Scientist: The target is a helix-turn-helix transcriptional regulator from an Acidobacteriota bacterium.

Target sequence: MKHIQDYYAALLGEFEQVVLLSLLRLGNGTFGAAIRRDIQERIGRELPVSVVYVTLTRMEKKGFVKSYVGEPTKKRGGRRRRHYLIDTPGEHALGRSYRALRRMSEGLEDRLALL

Starting minibinder: MELVFKVELHLIWKSEEEGEYAGALNLYDEDGKVVGALVFEAVENGDEEEIEIVESEGLSDEIYDRLEEFVENSVENAEELKEFLEELLEEFEQ

The two are predicted to dock like this:
Amino acid sequence: MKHIQDYYAALLGEFEQVVLLSLLRLGNGTFGAAIRRDIQERIGRELPVSVVYVTLTRMEKKGFVKSYVGEPTKKRGGRRRRHYLIDTPGEHALGRSYRALRRMSEGLEDRLALL
Amino acid sequence: MELVFKVELHLIWKSEEEGEYAGALNLYDEDGKVVGALVFEAVENGDEEEIEIVESEGLSDEIYDRLEEFVENSVENAEELKEFLEELLEEFEQ
Repeated sequence: MKHIQDYYAALLGEFEQVVLLSLLRLGNGTFGAAIRRDIQERIGRELPVSVVYVTLTRMEKKGFVKSYVGEPTKKRGGRRRRHYLIDTPGEHALGRSYRALRRMSEGLEDRLALL
Repeated sequence: MELVFKVELHLIWKSEEEGEYAGALNLYDEDGKVVGALVFEAVENGDEEEIEIVESEGLSDEIYDRLEEFVENSVENAEELKEFLEELLEEFEQ
């Protein structure tokens, strides 16, 4: 029982986990529209880029990510965009949440596959 | 660029202590599908707001460049930004 507070304090919301996973996949310096596209491609969830921005901003206030405004590139658009980096507290929180869900799912894999 | 039926302004967060907020202009088609967005941050400065565009999707480069110029030189508040975008969309959809 002495670890209950760790689980309470460390658990990410479902969408926060999704966004952080996308951030890890895309790497440091990615931006909200890229994260949105990655989420849509992988799980089919349509969402406006503003929802991704809200989630990233909340996580930045919690210390899980950092951001900066990048210089325009000659890529598509040439636009100034806010770029994001996962920070060490975010990595730890993601790992804890992922392991918690995986542990709670043990023994249910066949049933979950049928849903 | 997709055909836009409606633009809505949404508040994302606000800090009264620092006089700042973030908002979004979401662009919808006739079916209610989001086909574009402009996310911005605003800092209050007297009766006016200084607005910075921080993210966008689904907008042509020409429209984006016009919006960027507007926020740097002319915008007083987010409602004016929304109205200007609406004017641009009408101009380019003809």

All structures and binding changes here are computed predictions, not measurements.

What happens when the first step changes the binder's glutamate 41 to tyrosine?

Colleague: Predicted affinity decreases. Glu41 forms a salt bridge with target Arg82 and hydrogen-bonds to target Tyr53. Tyrosine lacks the charge, which may explain why the variant has no reliable placement.

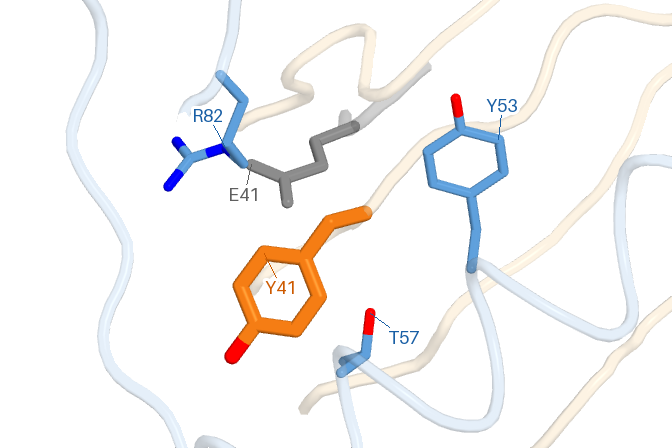
Glutamate 41 to tyrosine near target Tyr53 and Arg82, with the old side chain gray, the new orange and target residues blue. In every panel, a dashed line is a polar contact in that particular model; the discussion ignores those that don't recur across predictions.

Scientist: What about tryptophan 13 to proline, valine 34 to proline and glutamate 41 to alanine?

Colleague: They come out behind in the prediction. The original residues touch target Thr57, Pro48 and Arg82, respectively. The new arrangement is uncertain, and no single edit can be blamed.

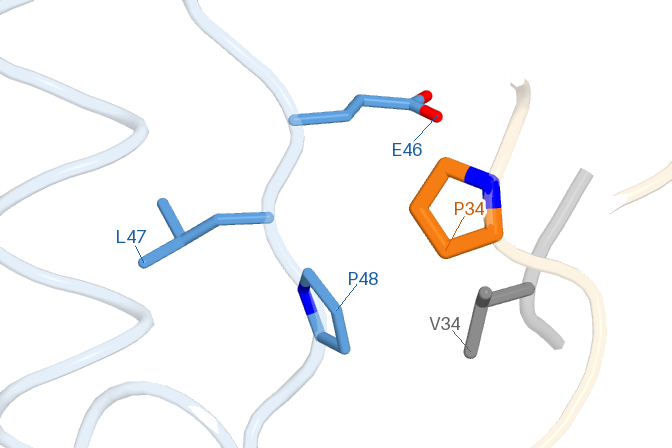
Valine 34 to proline near target Leu47 and Pro48.

Scientist: Alanine 22 to leucine?

Colleague: The modelled interaction gets weaker. Ala22 lies against target Tyr53, perhaps leaving little room for leucine, though there is no dependable structure to confirm that.

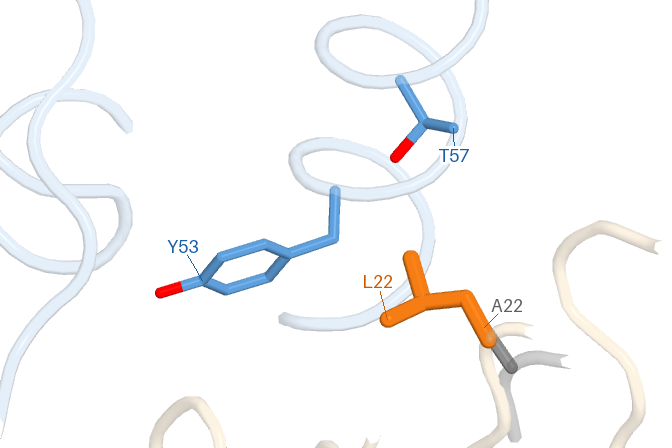
Alanine 22 to leucine beside target Tyr53 and Thr57.

Scientist: And valine 39 to glutamate?

Colleague: Predicted affinity decreases. Val39 rests on target Ser50 and Tyr53, where burying a charge is probably costly. The variant finds no clear docking position.

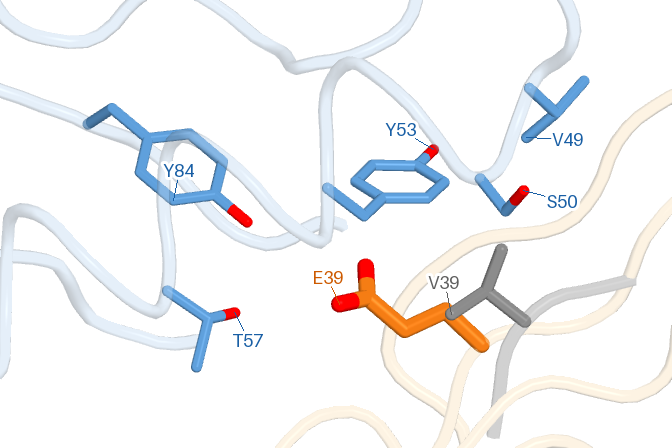
Valine 39 to glutamate near target Ser50 and Tyr53.

Scientist: How does alanine 24 to leucine fare?

Colleague: The modelled interaction gets much stronger. On the second strand, alanine only grazes target Ser50, while leucine settles against it, plausibly filling a gap. Binder Glu52 also gains packing against target Val69 and Arg80, although some other contacts go. This becomes the parent sequence.

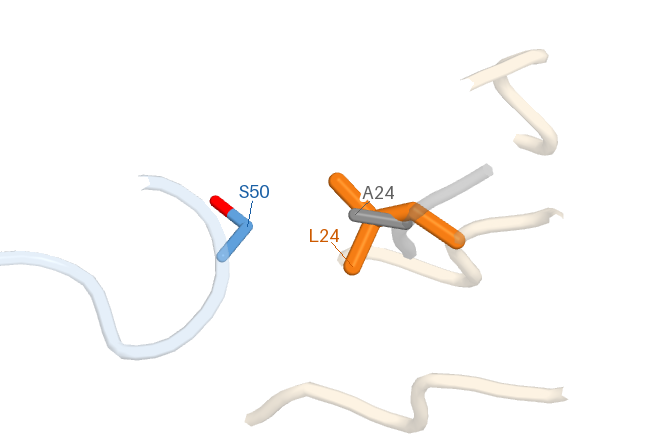
Alanine 24 to leucine beside target Ser50.

Scientist: What of valine 34 to proline, glutamate 49 to valine and glutamate 55 to aspartate?

Colleague: Predicted affinity decreases sharply. Binder positions 34 and 49 make no lasting contact before or after. Asp55 keeps the salt bridge to target Arg81 and gains target Tyr53, but lacks glutamate's hydrogen bonds to the target backbone at Gly32 and Ala33. This step cannot separate the three effects.

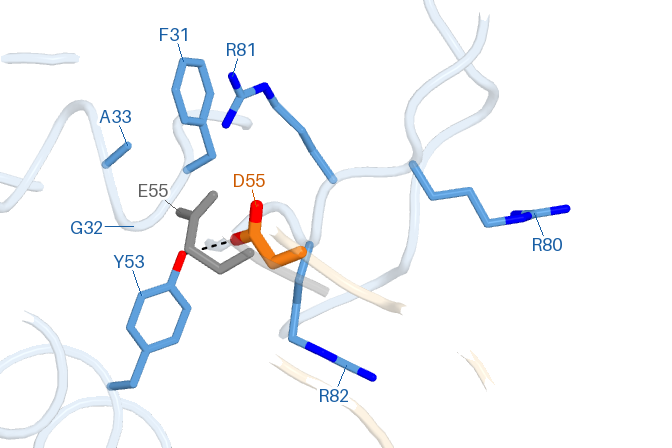
Glutamate 55 to aspartate among target Gly32, Ala33, Tyr53 and Arg81.

Scientist: Asparagine 26 to aspartate?

Colleague: It comes out far behind in the prediction. Neither residue steadily touches the target, yet binder Glu55 loses target Ala33, and binder Glu68 loses its salt bridge to target Arg80. The effect may be indirect.

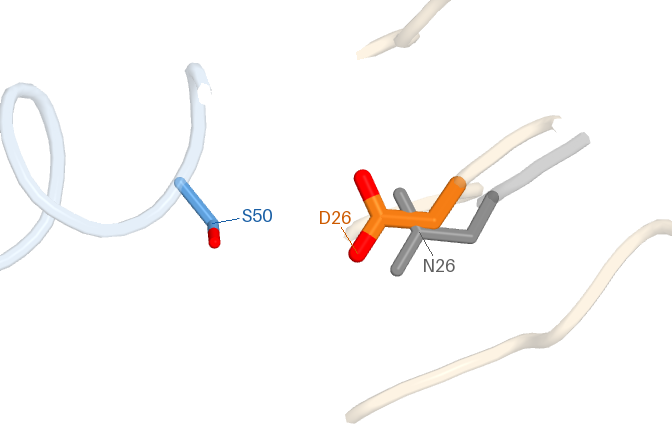
Asparagine 26 to aspartate near target Ser50.

Scientist: What does glutamate 57 to tryptophan do?

Colleague: The modelled interaction gets much weaker. Glu57, on the fourth strand, pairs with the positive charge of target Arg36. Tryptophan cannot form that salt bridge, and the variant's placement is unresolved.

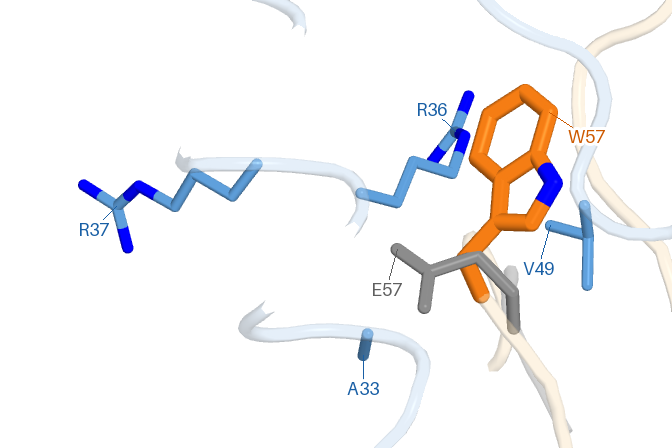
Glutamate 57 to tryptophan near target Ala33 and Arg36.

Scientist: And tryptophan 13 to proline alone?

Colleague: Predicted affinity decreases greatly. Trp13 hydrogen-bonds to target Tyr53 in this parent. Proline removes that ring and probably distorts the first strand, and no convincing complex emerges.

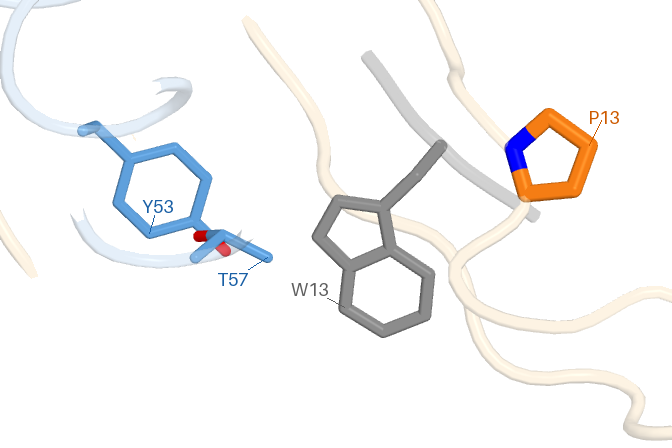
Tryptophan 13 to proline, laid onto the parent's pose, near target Tyr53 and Thr57.

Scientist: Valine 71 to alanine?

Colleague: That comes out behind in the prediction. This helix position has no stable target contact either way, but binder Glu52 loses target Val69 and Arg80. Valine may support the interface from within the binder.

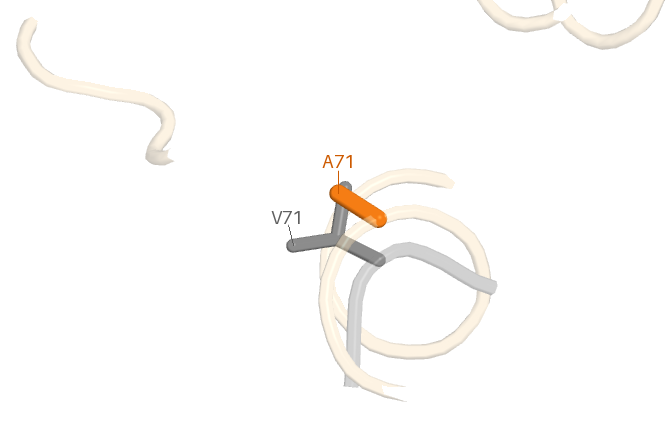
Valine 71 to alanine, with no target residue close enough to draw.

Scientist: How about glutamate 52 to aspartate?

Colleague: The modelled interaction gets weaker. Glu52 lies against target Val69 and forms a salt bridge with target Arg80. Aspartate holds neither, presumably because it is one carbon shorter.

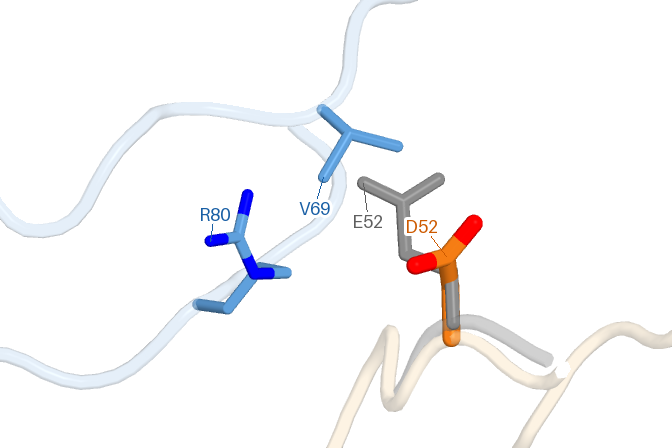
Glutamate 52 to aspartate near target Val69 and Arg80.

Scientist: Glutamate 68 to arginine?

Colleague: Predicted affinity decreases. The salt bridge from the binder's helix to target Arg80 disappears, and arginine merely brushes target Gly78. Like charges probably keep the arginines apart.

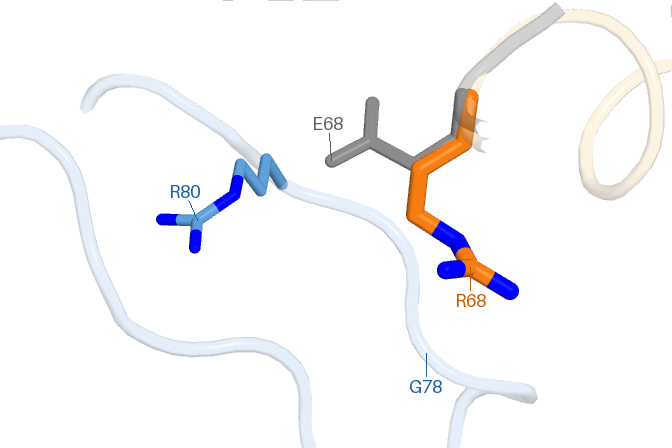
Glutamate 68 to arginine near target Gly78 and Arg80.

Scientist: What about glutamate 55 to aspartate alone?

Colleague: It comes out ahead in the prediction. Asp55 keeps the hydrogen bonds to target Gly32 and Ala33 and the salt bridge to target Arg81, while adding packing and a hydrogen bond with target Tyr53. The shorter acid seems to fit better, so the earlier combination's setback likely involves its companion edits. Asp55 joins Leu24 in the parent sequence.

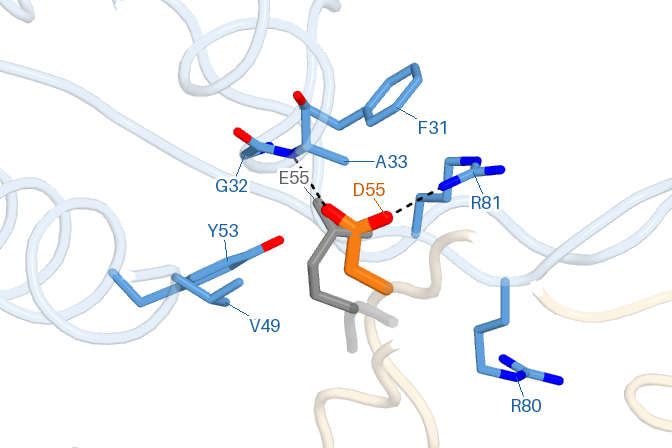
Glutamate 55 to aspartate among target Gly32, Ala33, Tyr53 and Arg81.

Scientist: And valine 34 to proline alone?

Colleague: The modelled interaction gets weaker. Neither version of this loop residue holds the target. Binder Ile12 slips off target Ser50, but the contacts offer little explanation.

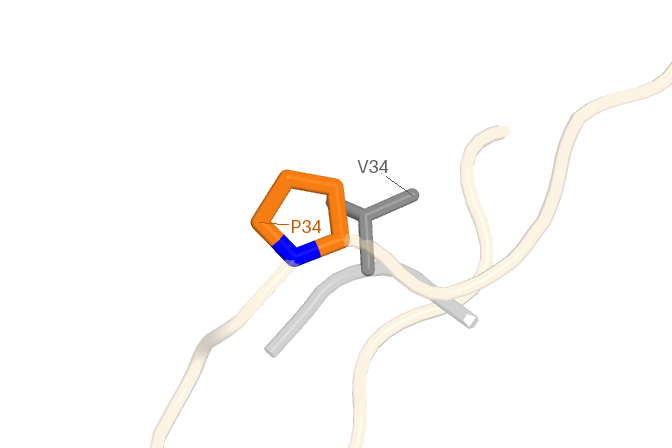
Valine 34 to proline, with no target residue within drawing range.

Scientist: What follows from asparagine 26 to aspartate, glutamate 41 to aspartate and glutamate 57 to tryptophan?

Colleague: Predicted affinity decreases. Asp26 only skims target Val49, and Asp41 retains the salt bridge to target Arg82. Trp57 trades salt bridges with target Arg36 and Arg37 for packing against target Ala33 and Arg36. Each edit's share is unclear.

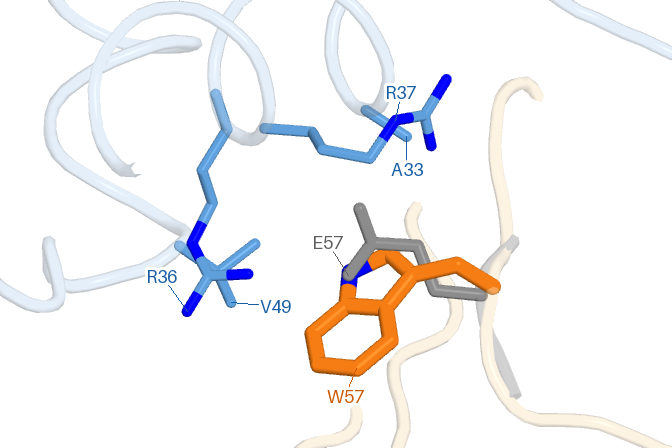
Glutamate 57 to tryptophan beside target Ala33, Arg36 and Arg37.

Scientist: Glutamate 41 to phenylalanine?

Colleague: This step comes out far behind in the prediction. The ring leans on target Arg82 but cannot form glutamate's salt bridge, and binder Asp55 loses its bond to target Gly32. As with tyrosine, the missing charge seems to matter.

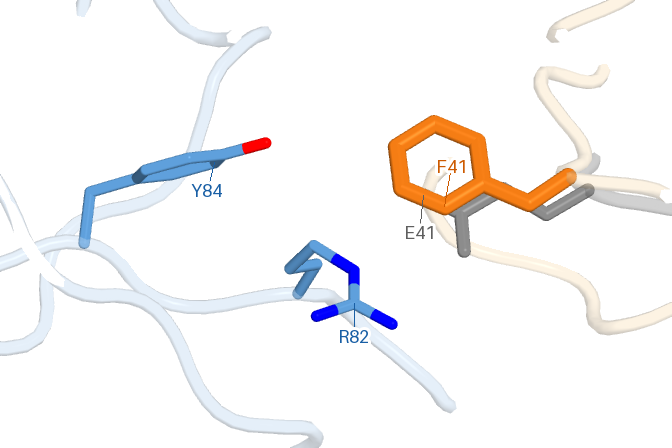
Glutamate 41 to phenylalanine near target Arg82 and Tyr84.

Scientist: How do aspartate 55 to glutamate, glutamate 57 to glutamine and serine 60 to glutamine fare?

Colleague: The modelled interaction gets much weaker. The edits undo Asp55, remove the charge facing target Arg36 and Arg37, and enlarge a loop residue that scarcely reaches target Arg79. Without a trustworthy complex, the cause stays open.

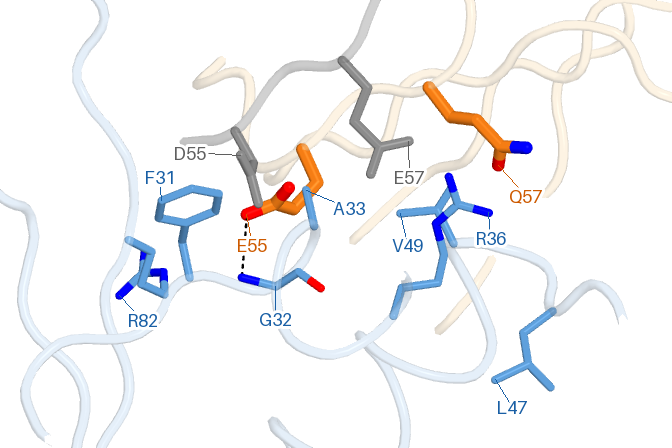
Aspartate 55 to glutamate and glutamate 57 to glutamine near target Gly32, Ala33 and Arg36.

Scientist: Tryptophan 13 to proline on this parent?

Colleague: Predicted affinity again decreases steeply. Here Trp13 touches and hydrogen-bonds to target Thr57, while the proline variant cannot be placed reliably. Lost contact and strand distortion could both contribute.

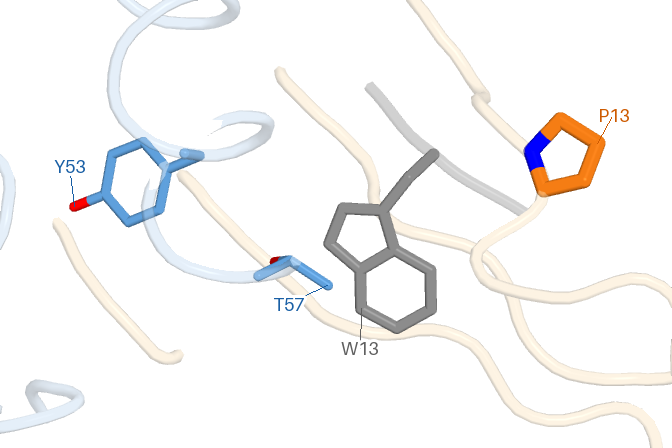
Tryptophan 13 to proline, laid onto the parent's pose, beside target Tyr53 and Thr57.

Scientist: What about lysine 14 to arginine, glutamate 30 to lysine and glutamate 57 to tryptophan?

Colleague: Predicted affinity increases, and all three are kept. Binder positions 14 and 30 have no persistent target contact before or after. Trp57 again exchanges its salt bridges for packing against target Ala33 and Arg36. Binder Ala37 gains target Val49, while binder Ser56 loses a hydrogen bond to target Arg79. Since Trp57 also appears in two losing variants, its value may depend on context, and no edit earns sole credit.

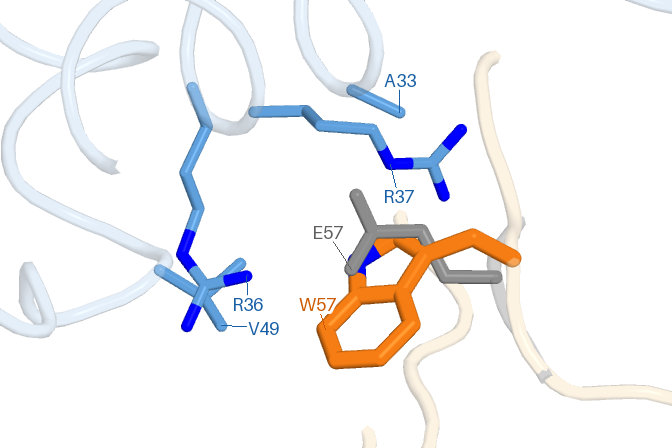
Glutamate 57 to tryptophan near target Ala33, Arg36 and Val49.

Scientist: Which design is best overall?

Colleague: This one, far ahead of the start in the prediction, with a confidently modelled interface. It carries Arg14, Leu24, Lys30, Asp55 and Trp57.

Final sequence: MELVFKVELHLIWRSEEEGEYAGLLNLYDKDGKVVGALVFEAVENGDEEEIEIVDSWGLSDEIYDRLEEFVENSVENAEELKEFLEELLEEFEQ

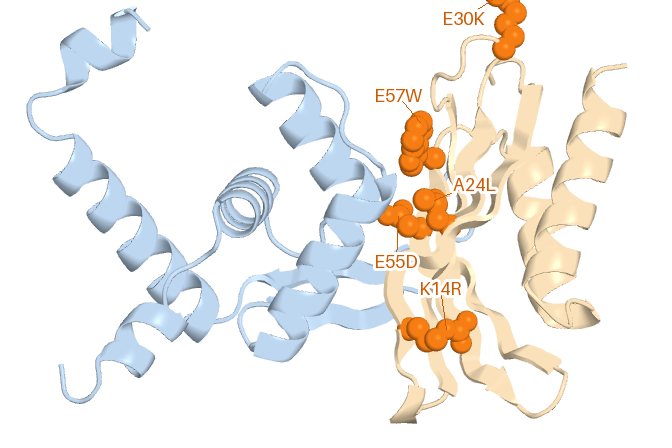
The final complex, with the target pale blue, the binder pale orange and side chains that differ from the start as orange spheres.

Scientist: So what does this target want from a binder?

Colleague: The predictions favor acids facing its run of arginines: binder Asp61 with target Arg79, Glu52 and Glu68 with target Arg80, Asp55 with target Arg81, and Glu41 with target Arg82. Length matters too, with glutamate preferred at binder position 52 and aspartate at 55. Alongside these, binder Val54 pairs backbone to backbone with target Arg82.

They also favor hydrophobic side chains against the target helix spanning Val49 to Thr57, supplied by binder Ile12, Trp13, Leu24, Ala37 and Val39. Tryptophan at binder position 57 is favored only in the combination that was kept.

In the binder, the predictions argue against proline at 13 or 34, leucine at 22, acids at 26 or 39, aromatic rings at 41, a positive charge at 68 and trimming Val71.